# Shaping a minibinder for a CENP-V/GFA domain

The target was a CENP-V/GFA domain-containing protein from Pseudomonadota.

Target sequence: MSDLMKNAFRAQCQCGQLSVSFTQAPVAQLVCHCRDCQAISGLPYTNIAFFKTEEQCAQGQFDPIDMTGGSGKPKQYRRCSQCNGFLYATVDVLTGLLGVAADKLEPPFEFNPMAHVWTSEKAPEVEIPSGVFQFPKAPPFRPGKKVGTAAT

Starting minibinder: SLRETVEDIVATLKEMLEASDNEGYDPDEAIGRAVDQLLNNYDLSEEERREVRREVMRRMRAYVAAQQ

Backbone model:
């Protein structure tokens, strides 16, 4: 049953040169309000779906942008080397995961966040619905890990 | 085991409730969204997923009610 219902989850940049796909559903979906995400995406917040990298298939060339995350650990945003569109990022504190710009995931994927994170950096015009968790900084759990492991 | 999975998820959801800025929001909807994604971290059949989800929601609703 599960194998017959598997669908590829695919994202690509606007020009199509940079792409990534996965065979398993994302392990977490978050809205990130941090200023790095705002600067890289050019949006007031970034919809992010986290996938396990063990099953990723990535193609194309990217320009890396290295930054330090709020935990003090490295993170790297990756933009298409042709169209400069942000597509995915790695965060060293989240080993084994790739954070994909959810707005670039192809239908029929529907983004459904479990939390808004780094809301202390939220753009003032953004309103967050009342039916979703909000954290001023990182969430208290680690995406992609068994539950009960504190996020760091 | 399914019992351990329920315990793990409930513990994390309690931590999320404590840490969330969103006082006065509807915790049942927020918990439901979170549970659906936390379950993706476990290797569960569809039936096991439904069973764990049901028990987690039952325990979290009781927990939230006791806080009031």
């Amino acid at each position: 049953m599960s194998d017959l219902m598997k669908n590829a989850f695919r994202a690509q940049c606007q020009c199509g040169q940079l792409s990534v796909s996965f065979t398993q559903a994302p392990v977490a979906q978050l809205v990130c309000h941090c200023r790095d995400c705002q600067a890289i995406s050019g949006l007031p917040y970034t919809n992010i779906a986290f996938f396990k990298t063990e099953e990723q298939c990535a193609q194309g060339q990217f320009d890396p942008i290295d930054m330090t995350g709020g935990s003090g650990k490295p993170k790297q945003y990756r933009r298409c080397s042709q169209c400069n569109g942000f597509l995915y990022a790695t965060v060293d504190v989240l080993t084994g995961l790739l954070g994909v710009a959810a707005d670039k995931l192809e239908p029929p994927f529907e983004f459904n966040p479990m939390a808004h994170v780094w809301t202390s950096e939220k753009a003032p015009e953004v309103e967050i619905p009342s039916g979703v968790f909000q954290f001023p900084k990182a969430p208290p759990f680690r995406p992609g890990k068994k539950v009960g492991t504190a996020a760091t | 085991s399914l019992r351990e999975t329920v315990e793990d998820i409930v513990a994390t959801l309690k931590e999320m409730l404590e840490a969330s800025d969103n006082e006065g929001y509807d915790p049942d909807e927020a918990i439901g969204r979170a549970v659906d994604q936390l379950l993706n971290n476990y290797d569960l059949s569809e039936e096991e997923r439904r069973e764990v989800r049901r028990e987690v929601m039952r325990r979290m609703r009781a927990y939230v009610a006791a806080q009031q």

Every structure and every shift in binding described here came from prediction, not measurement.

## The binder's helices and the loop between them

Let's begin with a variant that combined I9S in the binder's first helix with R33H in its second, and ranked worse than the starting design. Position 9 only grazed the target's Val147, as isoleucine or as serine. Arg33, however, had hydrogen-bonded to target Asn112 and the backbone of Gly131, whereas the shorter histidine merely rested against Asn112. Those lost bonds offered a plausible explanation, though the two substitutions could not be judged separately. The starting design remained the running best.

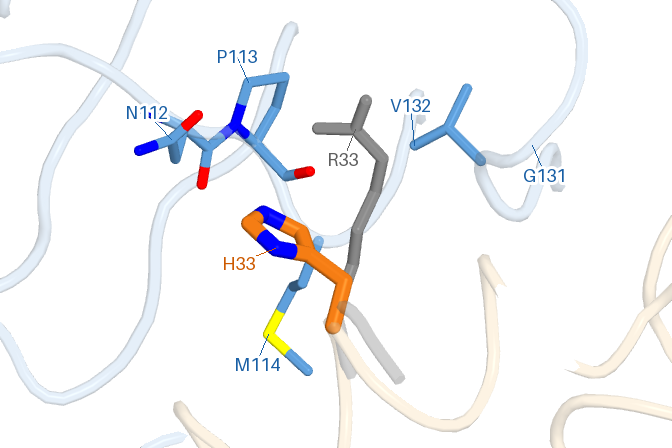
R33H beside target Asn112 and Gly131, with the old side chain in gray, the new one in orange and target residues in blue. These views use one predicted model apiece and draw its polar contacts as dashes; a bond that most other predictions lack is treated as absent in the text.

In the binder's connecting loop, S20N and N22S together ranked better, and this variant became the running best. Asn20 did what serine had done, touching target Phe133 and hydrogen-bonding to the backbone of Gln134. Ser22 stayed against Gln134 but gave up the bond to the backbone of target Val132. Farther away, binder Asn41 gained a bond to the backbone of target Val27. The loop may have settled more comfortably, but neither substitution could claim the credit alone.

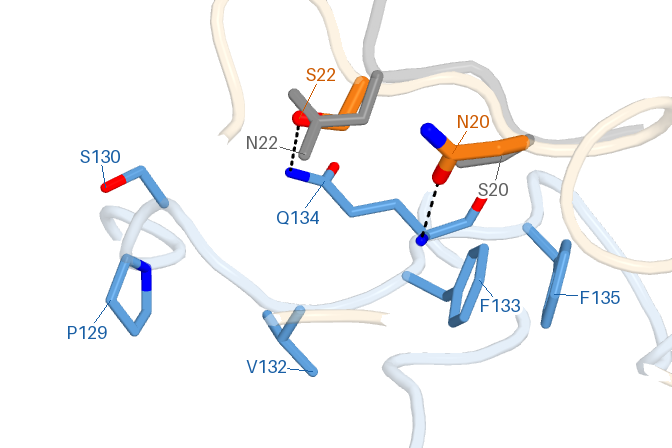
S20N and N22S beside target Val132, Phe133 and Gln134.

With that loop carried forward, M16Q plus D21N was expected to give a far weaker binder. Met16 had lain among the target's Phe133, Phe135, Pro140 and Phe141, and glutamine kept the phenylalanines but lost the proline. Asn21 preserved the aspartate's contacts with target Gln134 and Pro136. Burying a polar amide among aromatic rings could have been costly, and so could removing the charge at position 21.

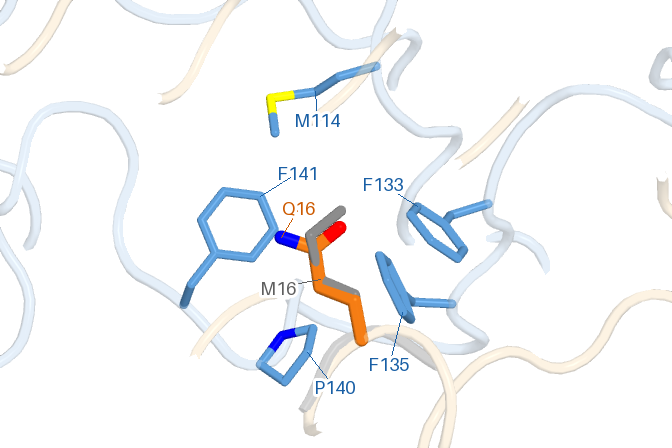
M16Q among target Phe133, Phe135, Pro140 and Phe141.

What about changing position 21 alone? D21L ranked worse than the running best. Leucine still touched target Pro136 and kept the main-chain hydrogen bond with Gln134, so the local contacts did not explain the decline. Perhaps a small, charged residue suited this loop's shape and its surrounding water better than a greasy one.

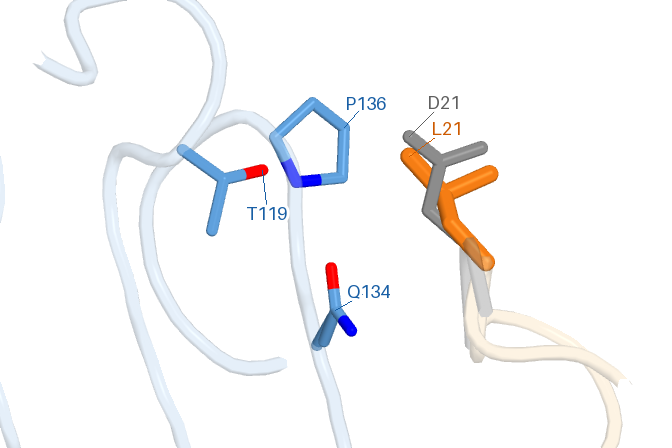
D21L near target Thr119, Gln134 and Pro136.

## Around the target's Met114 and phenylalanines

Over on the second helix, A34Y ranked far worse. Alanine had sat against target Met114 and Phe133, and tyrosine met the same partners with a much larger side chain. Meanwhile, binder Met16 lost touch with target Pro140, and binder Asp21 with target Pro136. The likely reading was that the ring had too little room and shifted the binder on its site.

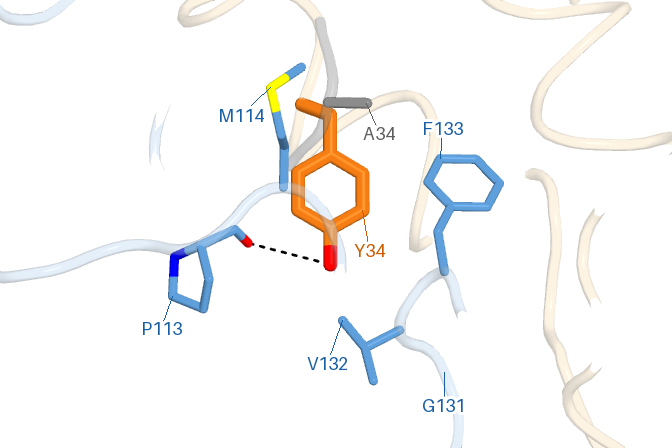
A34Y facing target Met114 and Phe133.

One helical turn earlier, A30S was expected to make a weaker binder. Alanine had nestled against the target's Gly131, Val132 and Phe133. Serine hydrogen-bonded to the Gly131 backbone and kept Phe133, but lost Val132. A hydroxyl has to shed water to enter a snug site, and here the hydrogen bond apparently did not repay that cost.

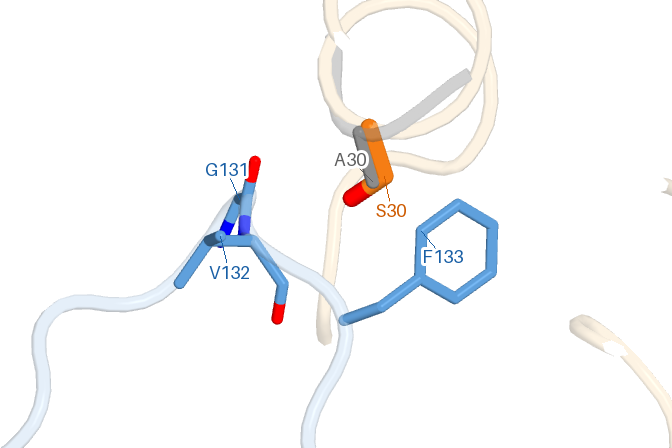
A30S against target Gly131, Val132 and Phe133.

Back on the first helix, M16I ranked about the same as the running best, so methionine stayed. Isoleucine reached target Phe133, Phe135 and Phe141 but not Pro140, exactly the pattern glutamine had shown. Losing Pro140 was therefore an unlikely explanation for the large drop with M16Q and D21N. Suspicion fell instead on glutamine's polarity, on the change at position 21, or on both.

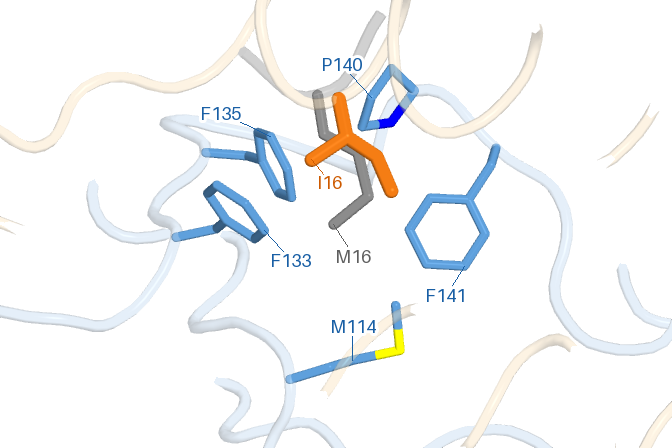
M16I among target Met114, Phe133, Phe135 and Phe141.

Q37A, in the second helix, left the predicted binding essentially unchanged and was not kept. The binder's glutamine had hydrogen-bonded to target Gln29 and leaned on Met114, while alanine retained only the Met114 contact. Notice that a hydrogen bond vanished without an evident penalty. Gln37 had been switching partners from variant to variant, which suggested that this flexible side chain was never firmly anchored.

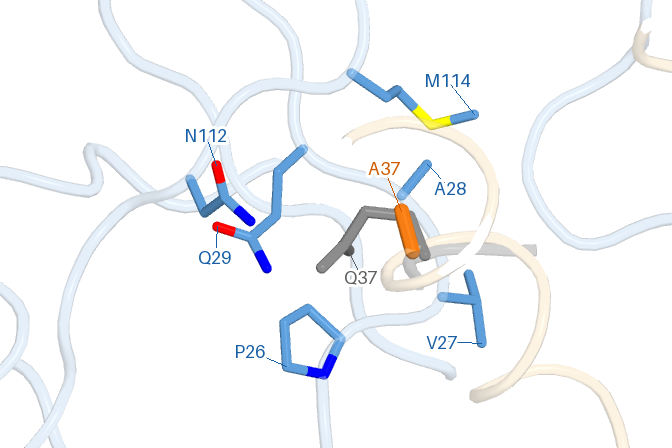
Q37A near target Gln29, Asn112 and Met114.

The variant carrying T12L in the first helix ranked worse. Threonine and leucine both lay against target Phe141, so the extra hydrocarbon found no new partner. Elsewhere, binder Asn41 lost its bond to the backbone of target Val27. Leucine is ordinarily a comfortable neighbor for an aromatic ring, and the contacts gave no clear reason why it fared poorly here.

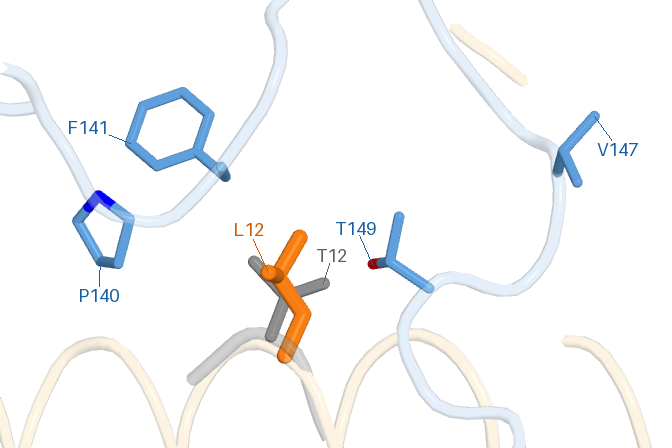
T12L beside target Phe141 and Val147.

Farther along that helix, L17V was expected to produce a stronger binder, and it joined the loop substitutions in the running best. Valine touched target Phe133, just as leucine had. The gains appeared around it: binder Tyr25 reached Phe133, binder Asp26 formed a main-chain hydrogen bond with target Ser130, and binder Arg33 met target Pro113. Some other contacts slipped away, but the smaller side chain may have let the loop draw closer to the target.

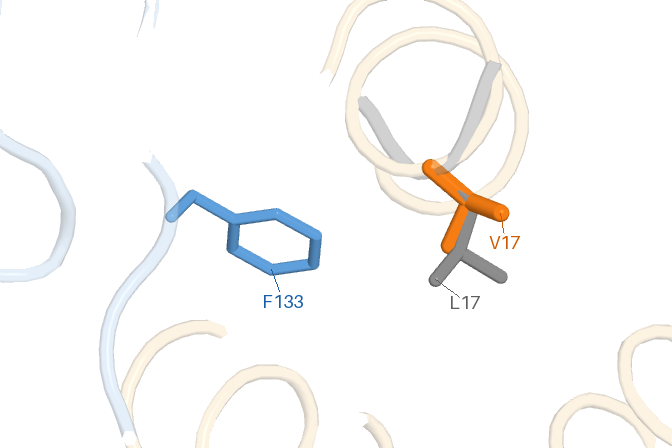
L17V next to target Phe133.

## The rim near the target's Val147, Pro140 and Pro136

From that design, D8Q in the first helix was paired with I31L in the second, and the variant ranked worse. Position 8 still contacted target Val147, and position 31 still contacted target Phe133. Binder Tyr25, though, came away from Phe133, and binder Arg33 from target Pro113 and Met114. Either the lost negative charge or the different branching beside Phe133 could have been responsible.

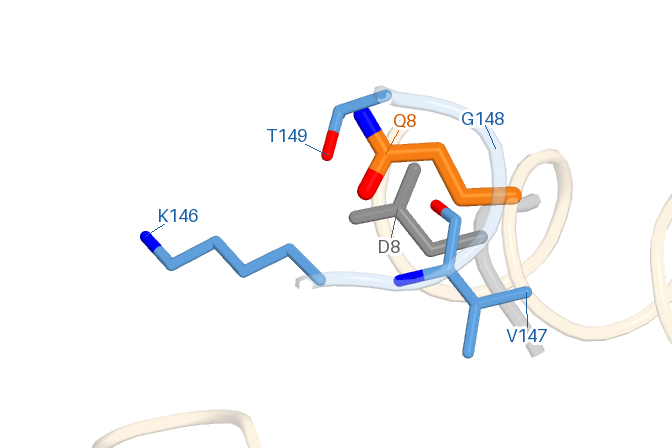
D8Q near target Lys146 and Val147.

Another pairing across the helices, E15D with I31V, ranked far worse. Each substitution removed a carbon while preserving a contact, position 15 with target Pro140 and position 31 with target Phe133. The main-chain bond between binder Asp26 and target Ser130 disappeared. Both variants that altered Ile31 had now fallen behind, hinting that its shape mattered, although each also carried a second substitution.

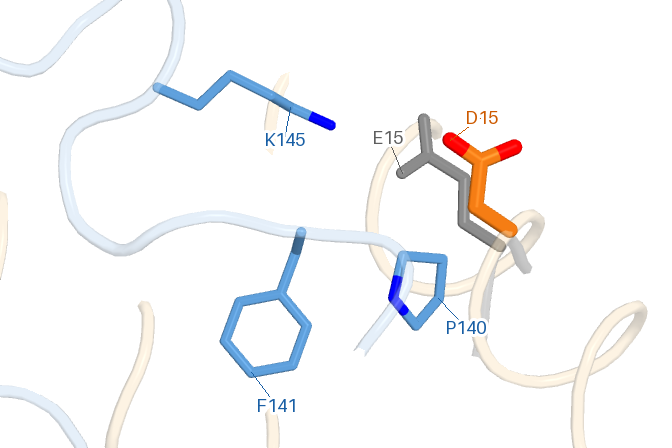
E15D near target Pro140, Phe141 and Lys145.

On its own, D8W was expected to yield a far weaker binder. Aspartate had rested on target Val147, whereas tryptophan left that residue and only brushed Ala150. The large ring seemed to find no pocket at this edge. Since target Lys146 lay nearby, the loss of a favorable charge may also have counted, an idea consistent with the variant containing D8Q.

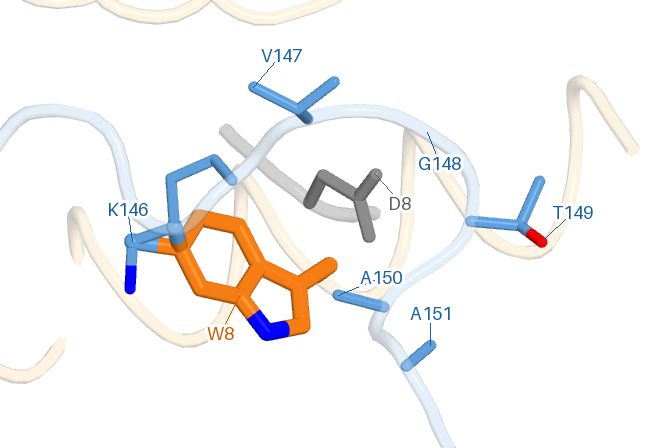
D8W beside target Lys146, Val147 and Ala150.

The loop substitution D21L then came up again, now alongside Val17, and ranked far worse than the running best. As before, leucine kept the main-chain bond to target Gln134 and the contact with Pro136, leaving no obvious local cause. Declines in two backgrounds strengthened the inference that aspartate contributed something beyond those contacts, perhaps by supporting the loop's conformation.

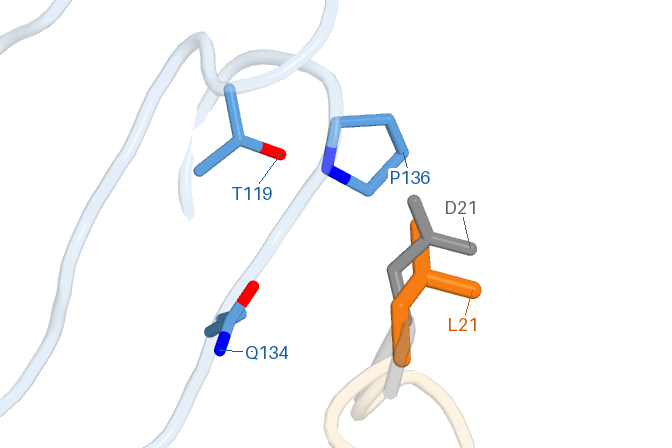
D21L with target Thr119, Gln134 and Pro136.

## The second helix against the target's Gln29, Asn112 and Gly131

In the second helix, Q37N ranked better and was carried into the running best. Glutamine had most recently bonded to the backbones of target Pro26 and Val27, and to Gln29. Asparagine instead bonded to the backbones of target Gln29 and Asn112 while staying against Met114, and binder Asn40 regained a bond to the Pro26 backbone. Glutamine had reached those same Gln29 and Asn112 groups in other variants, yet alanine had replaced it at no apparent cost. The shorter amide plausibly made the bonds with less flexibility to surrender, turning them into a net gain.

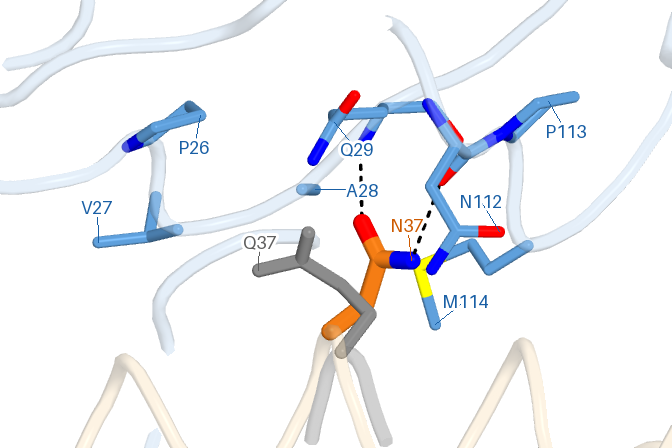
Q37N among target Pro26, Gln29, Asn112 and Met114.

Near the beginning of that helix, E29L ranked level with the running best and was not adopted. The binder's glutamate had touched target Gly131, and leucine did likewise, with no contacts changing elsewhere. Glycine has no side chain, so it presumably offered little surface for an added hydrophobic group to cover.

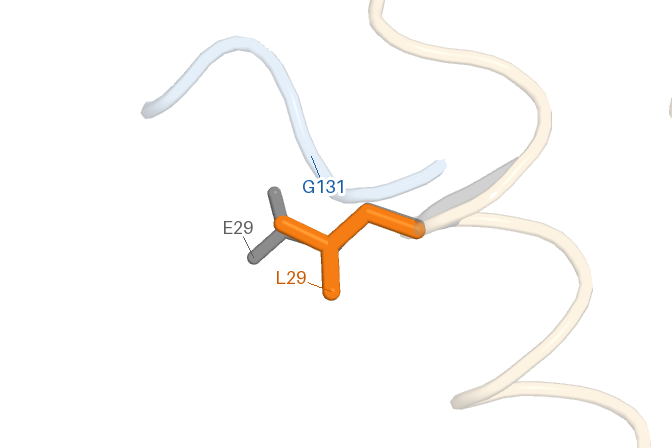
E29L beside target Gly131.

With E29Q, the expected binding was also about the same, and glutamate stayed. Glutamine preserved the contact with target Gly131. Charged, hydrophobic and neutral polar residues had thus performed alike, suggesting that this position depended little on side-chain chemistry.

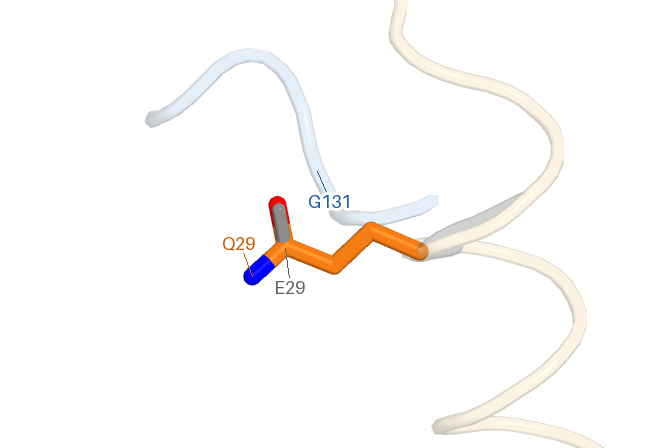
E29Q beside target Gly131.

## The interface as a whole

The overall best design carried L17V, S20N, N22S and Q37N. It ranked far better than the starting design, and its interface was predicted with confidence.

Final sequence: SLRETVEDIVATLKEMVEANDSEGYDPDEAIGRAVDNLLNNYDLSEEERREVRREVMRRMRAYVAAQQ

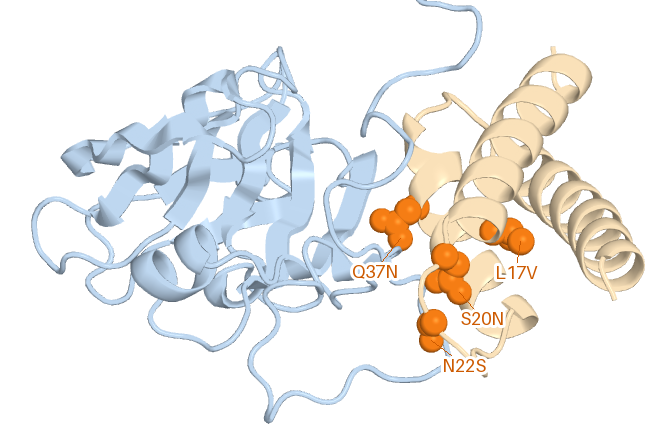
The whole final complex, with the target in pale blue, the binder in pale orange and the side chains that differ from the start as orange spheres.

So what did this target want from a binder? The predictions favored a closely fitted hydrophobic surface over its Met114, Phe133, Phe135 and Phe141. On the binder, that meant methionine or isoleucine at position 16, valine in preference to leucine at 17, and small alanines at 30 and 34. Keeping Ile31 and Glu15 looked prudent, although neither was tested alone.

Around that center, the predictions favored polar residues able to reach the target's backbone. Binder Asn37 bridged target Gln29 and Asn112, while the binder loop of Asn20, Asp21 and Ser22 lay along target Gln134. Binder Arg33 linked target Asn112 and Gly131, though its support came only from a paired substitution. At the rim, the binder's Asp8 and Thr12 were preferred to their replacements, and its position 29 tolerated everything tried.

The predictions argued against added bulk at binder positions 8, 12 and 34, a hydroxyl at 30, leucine at 21 and possibly a polar residue at 16. They favored compact side chains that fitted the available space, hydrophobic against the target's aromatic rings and polar along its exposed backbone.